Nanobody design against a Streptomyces STAS domain-containing protein

The binder covered a surface near the N terminus of a Streptomyces STAS domain-containing protein, where a strand and a neighbouring helix presented a leucine-rich patch flanked by arginines. Every structure and binding outcome here came from computation, and none was measured.

Target sequence: MLQLIGRRDDLVIAALEGEVDFSTSERVRAAGELLLADCRCLVLDTASLTFIDSSGITALLTLWHRLHQQQGALVLAIPDAALRQRMRYLGLDNILCVTTTLHDALAQAQVLTTAPRPRLLQGEAGPT

Starting nanobody, numbered sequentially along its chain: QVQLQESGGGLVQAGGSLRLSCAASGNTSRILAYGWYRQAPGKERELVASILSSGGTNYADSVKGRFTISRDNAKNTVYLQMNSLKPEDTAVYYCAAGVRVILDGGGVTFDDGTYWGQGTQVTVSS

Predicted complex (target, then binder):
Amino acid sequence: MLQLIGRRDDLVIAALEGEVDFSTSERVRAAGELLLADCRCLVLDTASLTFIDSSGITALLTLWHRLHQQQGALVLAIPDAALRQRMRYLGLDNILCVTTTLHDALAQAQVLTTAPRPRLLQGEAGPT
Amino acid sequence: QVQLQESGGGLVQAGGSLRLSCAASGNTSRILAYGWYRQAPGKERELVASILSSGGTNYADSVKGRFTISRDNAKNTVYLQMNSLKPEDTAVYYCAAGVRVILDGGGVTFDDGTYWGQGTQVTVSS
């Protein structure tokens, strides 16, 4: 389930709570789409997320895609280390902005909402 | 603390229109959504329309296409434009303001921390 917990200008803050799986993921996706009007950055706090599977991750990627189409960003605060590791295994940390804490997610969202985001620079390889 | 003052209710013939207003005062900066509820005699209070701080709106199926919720941020006022009114729209209409809202699919739920107005009567005669 998705709970709207804050808004600052075009930054929207919501909590993702409970289980997000095949039986719930479409409802979570549809709820998330309600937040995207006039939204440049959506921050999801996952501190109360108890379970997420591939259906749930697909729902998050769908929301990311819609934000991306409007030059926006999705930032995930993921305090659960196992879930952060899973995001890395799936390569999703290269697509989504992932932080450990909500505080860091909000700091990152502030940077993303105050700076231009050139489309042509996305996907540029870093120094590795 | 938030205070909500409703106005615009009254008696109207079927097919007519009314516009309800809800003026919000006090510490309104933390409000994330406004809603209009209604309660007919002997029935449970039901959500009629809601508007999120992001601008998203939602309507009960029974009022889609007839009712429009809107907001004037400069006046801290929320409106419900009610067109093509029917006798079954007769109810007390309540303004709600939420500092936290639950989203589940297309549905919006205001929780225990919700501020409520006193209500305004709408009566639609046949």

In the starting model, CDR3 bridged the two elements, with backbone hydrogen bonds from V101 and L103 to the strand and from G105 to the helix. CDR1 lay against the strand, while CDR2 reached target R7, L34 and L35. Each candidate was made from the template, meaning the best design so far, and compared with it. All edits were to the binder.

1. D112->E lengthened an acidic CDR3 residue that had no steady contact with the target. For this binder, the edit was predicted to be binding-neutral, and it was not kept. E112 also made no lasting contact, which probably explained the indifference.

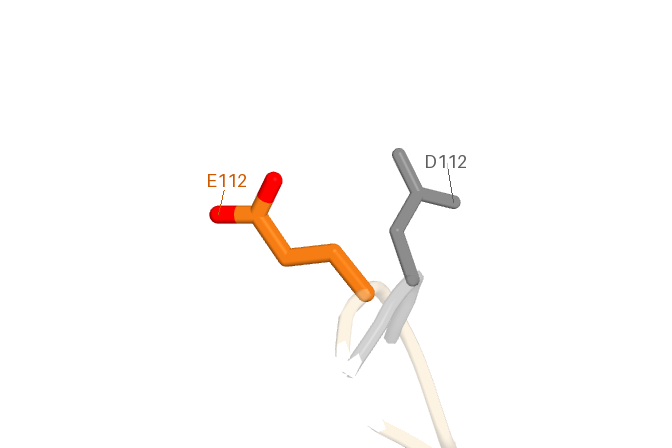
D112->E is shown with the old side chain gray and the new one orange; target residues, blue in close-ups, were too distant to draw. These views use one predicted model apiece and draw its polar contacts as dashes; the text counts only contacts that most of the models share.

2. G106->T added a branched side chain where CDR3 only grazed target L34. Incorporating it was predicted to boost affinity, and the candidate became the template. T106 touched L34 just as lightly, so contacts did not explain the gain; replacing glycine may have steadied the loop.

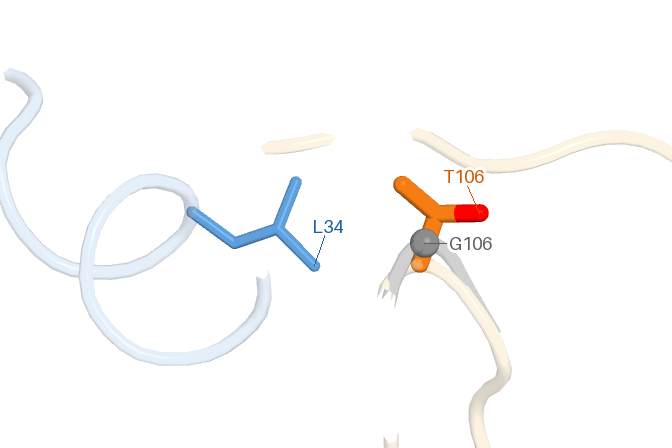
G106->T is shown beside target L34.

3. D104->E lengthened the CDR3 side chain that formed a salt bridge with target R27. In the models, this variant seemed to bind less strongly than the template, and it was dropped. It could not be placed reliably on the target. Since the charge was unchanged, the site probably depended on aspartate's shorter reach.

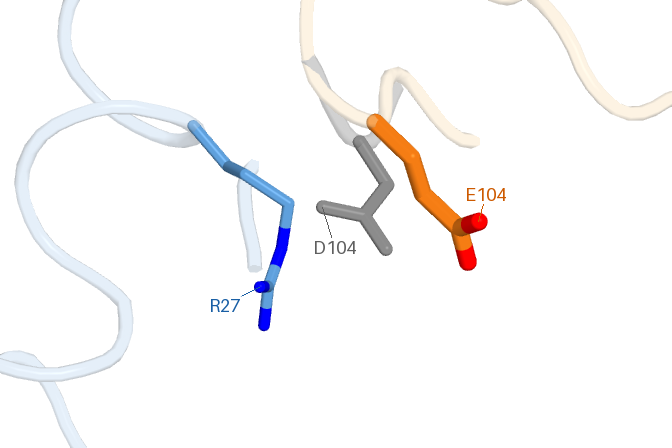
D104->E is shown with target R27.

4. S54->T added a methyl group to a CDR2 residue that rested on target L35 and hydrogen-bonded to the backbone of L34. Predicted affinity increased, and the edit was carried forward. T54 kept both interactions and also leaned on target R7, against which binder S53 stopped packing. The methyl probably improved the fit while preserving the hydroxyl.

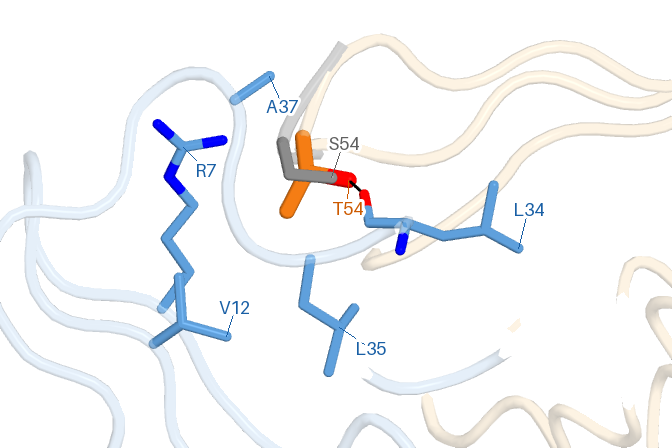
S54->T is shown among target R7, V12, L34, L35 and A37.

5. L32->P/L103->V/G105->N changed three contact residues. In CDR1, L32 had lain along target L4 to R7. In CDR3, L103 had packed against target L2 and L35 and bonded to the L2 backbone, while G105 had made backbone bonds with target R27 and A31. The combination was predicted to hinder binding severely and was discarded. No dependable pose emerged; lost packing or backbone strain was plausible, but the edits could not be separated.

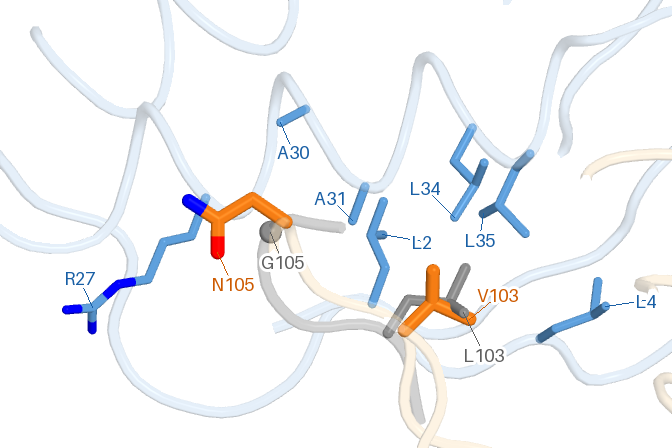
L103->V/G105->N is shown with nearby target residues including L2, R27, A31 and L35.

6. T54->Y put an aromatic ring where threonine had touched target R7 and L35 and bonded to the L34 backbone. Incorporating it was expected to reduce affinity sharply, so the template stood. Y54 left the helix for target L4, G6 and R7, bonding to the R7 backbone. Binder S53 lost its own bond to R7, and binder L32 lost contact with target G6. The ring apparently was too large and disturbed its neighbours.

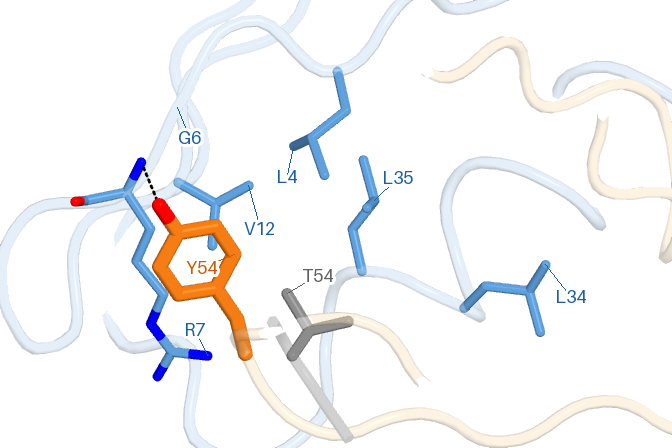
T54->Y is shown among target L4, G6, R7, V12, L34 and L35.

7. L32->R introduced a charge where leucine had covered target L4 to R7. The modelled variant seemed to bind less strongly than the template and was set aside. R32 still touched L4 to G6 and bonded to the I5 backbone, while binder T54 gained target V12. Contact between position 32 and target R7 disappeared, however, perhaps because the arginines repelled each other.

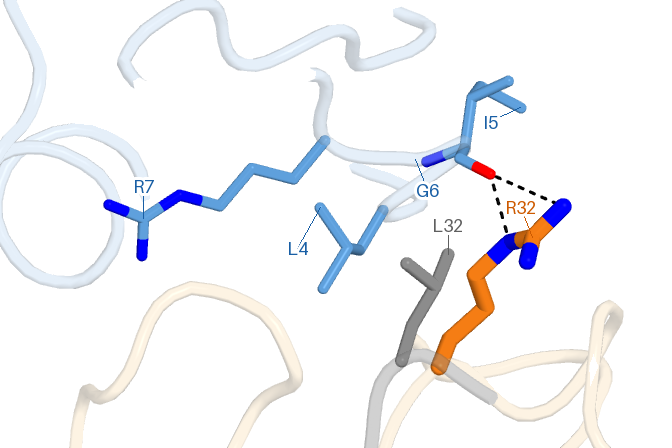
L32->R is shown against target L4, I5, G6 and R7.

8. L103->Q made the side chain between target L2 and L35 polar. Computed affinity fell far below that of the template, which was retained. No reliable pose was found, and the likely cost was burying an amide among hydrophobic side chains.

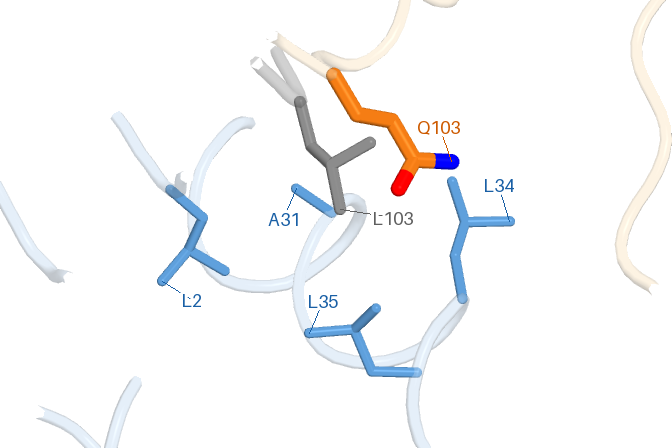
L103->Q, laid onto the template's pose, is shown with target L2, A31, L34 and L35.

9. S53->G/L103->F removed the side chain of a CDR2 residue with a backbone hydrogen bond to target R7 and enlarged the leucine touching target L2 and L35. For this binder, the pair was predicted to hinder binding greatly and was rejected. The binding geometry was unresolved. Phenylalanine may have crowded the site, or glycine may have loosened CDR2.

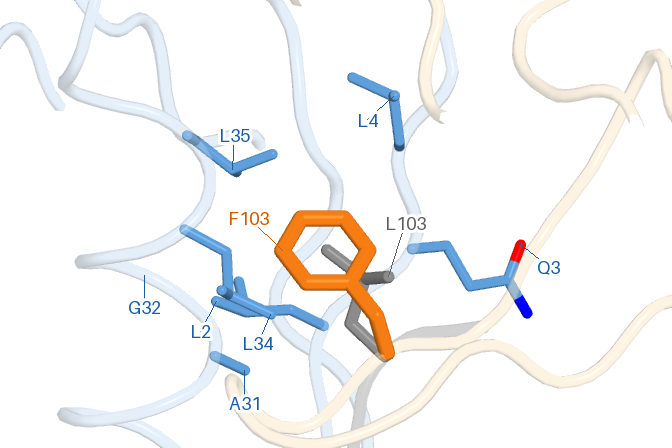
L103->F, overlaid on the template's pose, is shown with target residues including L2, L4, A31 and L35.

10. L32->Q/I102->V/D104->Q altered the leucine along target L4 to R7, the CDR3 isoleucine against target M1 and Q3, and the partner of target R27. Incorporating all three was predicted to reduce affinity steeply, and none was kept. The complex had no trustworthy pose. Weaker hydrophobic packing and loss of the negative charge could both have contributed.

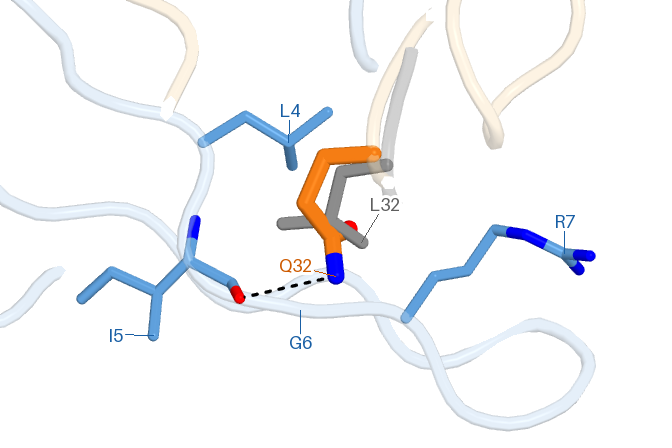
L32->Q is shown beside target L4, I5, G6 and R7.

11. D104->Y/G105->Q enlarged the two residues that had held the target helix, through the R27 salt bridge and backbone bonds to R27 and A31. In the prediction, this variant seemed to bind far less strongly than the template, and it was dropped. It found no convincing placement, possibly because the loop had lost its charge and become too bulky to approach the helix.

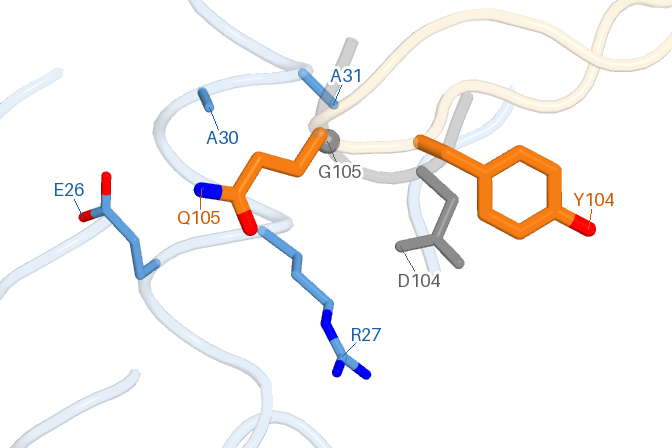
D104->Y/G105->Q is shown with target E26, R27, A30 and A31.

12. L103->P/G105->D replaced residues whose backbones had bonded to target L2 on the strand and R27 and A31 on the helix. Predicted affinity decreased greatly, leaving the template unchanged. The pose was uncertain. Proline lacks the backbone NH used in strand pairing, and aspartate needs more room than glycine, so either might have disrupted the bridge.

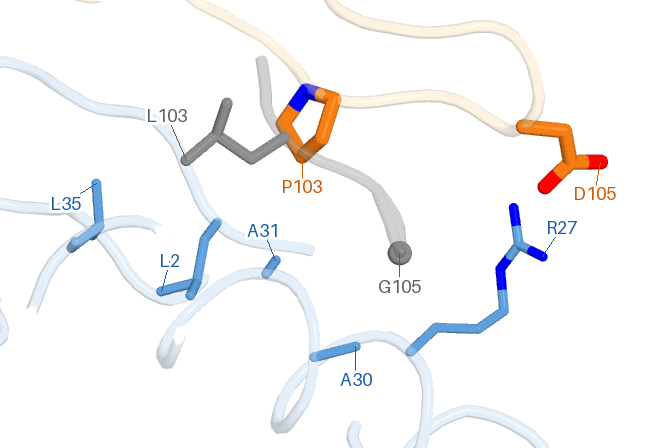
L103->P/G105->D, laid onto the template's pose, is shown with target L2, R27, A30, A31 and L35.

13. L103->V, this time alone, shortened the side chain against target L2 and L35. It was predicted to hinder binding severely and was not adopted. Again no reliable pose emerged. Hydrophobicity alone appeared insufficient, with valine probably lacking leucine's reach. This edit could by itself have accounted for candidate 5.

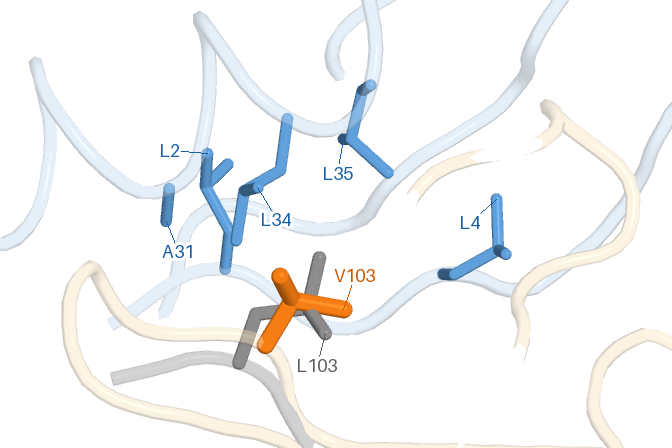
L103->V is shown among target L2, L4, A31, L34 and L35.

14. N58->S/V99->P changed a CDR2 residue with no steady target contact and a CDR3 residue that brushed target L4. Incorporating the pair was predicted to boost affinity, and both entered the template. Their own contacts were unchanged, but binder L52 gained packing against target L34 and binder T54 against V12, while binder R100 lost its packing against target Q3. Proline may have reshaped CDR3, although neither edit was tested alone.

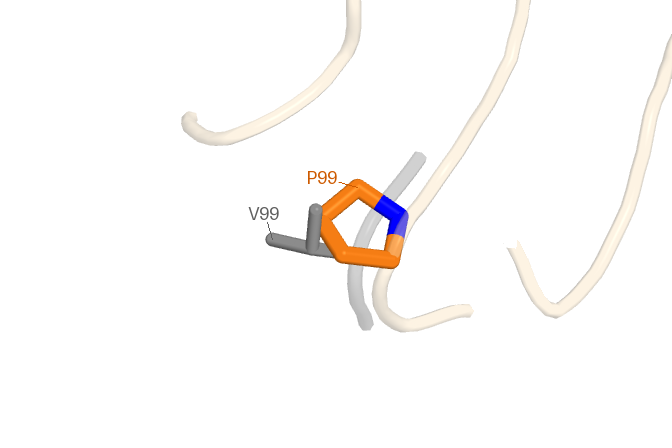
V99->P is shown with no target residue near enough to draw.

15. T54->A/T106->G trimmed the threonine that touched target V12 and L35 and bonded to the L34 backbone, and restored glycine where T106 had skimmed L34. The modelled variant seemed to bind less strongly than the template, so both threonines stayed. A54 kept L35 and gained a backbone bond with target D38, but lost V12 and the L34 bond; G106 grazed target A30 and L34. Those losses and the reversal of candidate 2 may both have mattered.

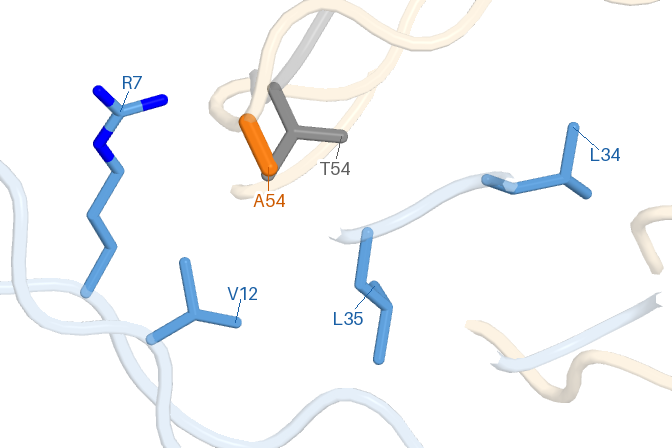
T54->A is shown with target R7, V12, L34 and L35.

16. T28->I/G107->R changed residues in CDR1 and CDR3, neither in steady contact with the target. Computed affinity increased, and this candidate became the template. Neither new side chain engaged the target consistently, so the contacts left the gain unexplained.

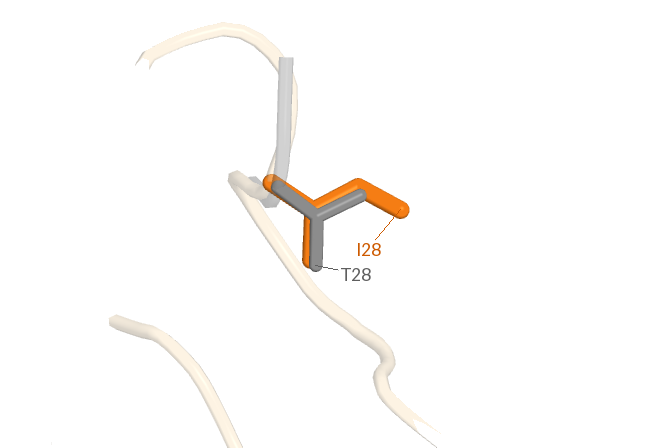
T28->I is shown with no target residue within drawing distance.

17. G98->A/D111->T/D112->E altered three CDR3 residues, of which only D111 had touched the target, lightly, at Q3. For this binder, the set was predicted to help binding and was kept. None of the new residues made steady contact, but binder R100 gained a hydrogen bond to target Q3 and packing against I5. The benefit was probably indirect, through repositioning of R100. D112->E had been neutral on an earlier template, which pointed tentatively to the other two edits.

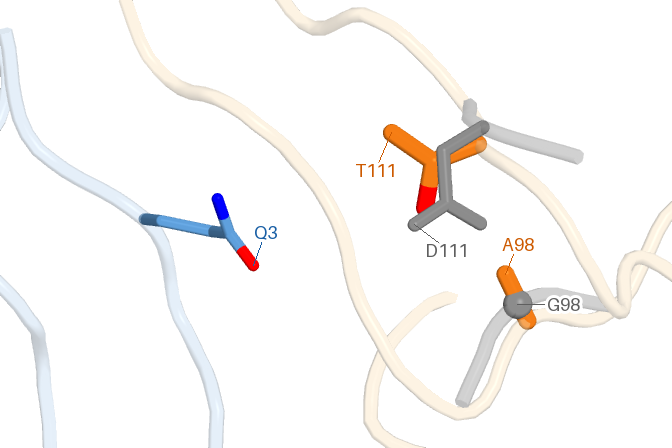
G98->A/D111->T is shown with target Q3.

Candidate 17 was the best design overall, with a confidently modelled interface and far better predicted binding than the start. It carried T28->I/S54->T/N58->S/G98->A/V99->P/G106->T/G107->R/D111->T/D112->E.

Final sequence: QVQLQESGGGLVQAGGSLRLSCAASGNISRILAYGWYRQAPGKERELVASILSTGGTSYADSVKGRFTISRDNAKNTVYLQMNSLKPEDTAVYYCAAAPRVILDGTRVTFTEGTYWGQGTQVTVSS

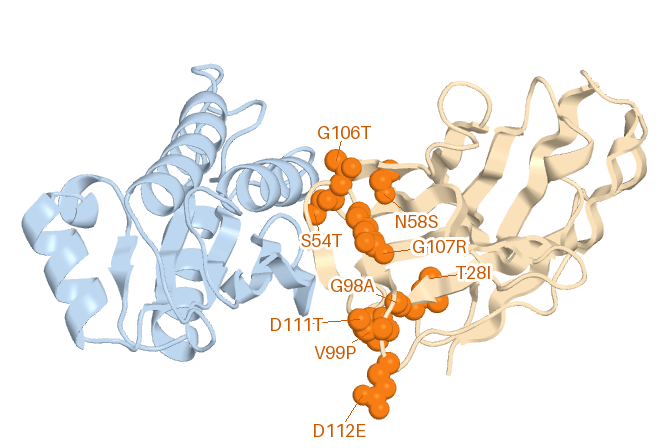
The whole final complex is shown with the target pale blue, the binder pale orange and side chains that differ from the start as orange spheres.

The predictions favored a binder whose CDR3 spanned the target's strand and helix. Binder R100, V101 and I102 lined the strand, L103 sat among target L2, A31 and L35, and D104 paired with target R27. Position 103 preferred leucine to a shorter or polar side chain, and 104 preferred the shorter acid. Glycine looked safest at 105, although it was only replaced alongside other edits. In the other loops, the models favored leucine at 32 against the strand and threonine at 54, small enough to fit beside target V12 and L35 while still offering a hydroxyl. Binder L52 and S53 completed that contact.

Apart from S54->T, predicted gains came from positions with little or no direct contact, making the loop margins the most promising places to vary. The predictions argued against a positive charge at 32, a bulky ring at 54, and even conservative substitutions at 103 and 104.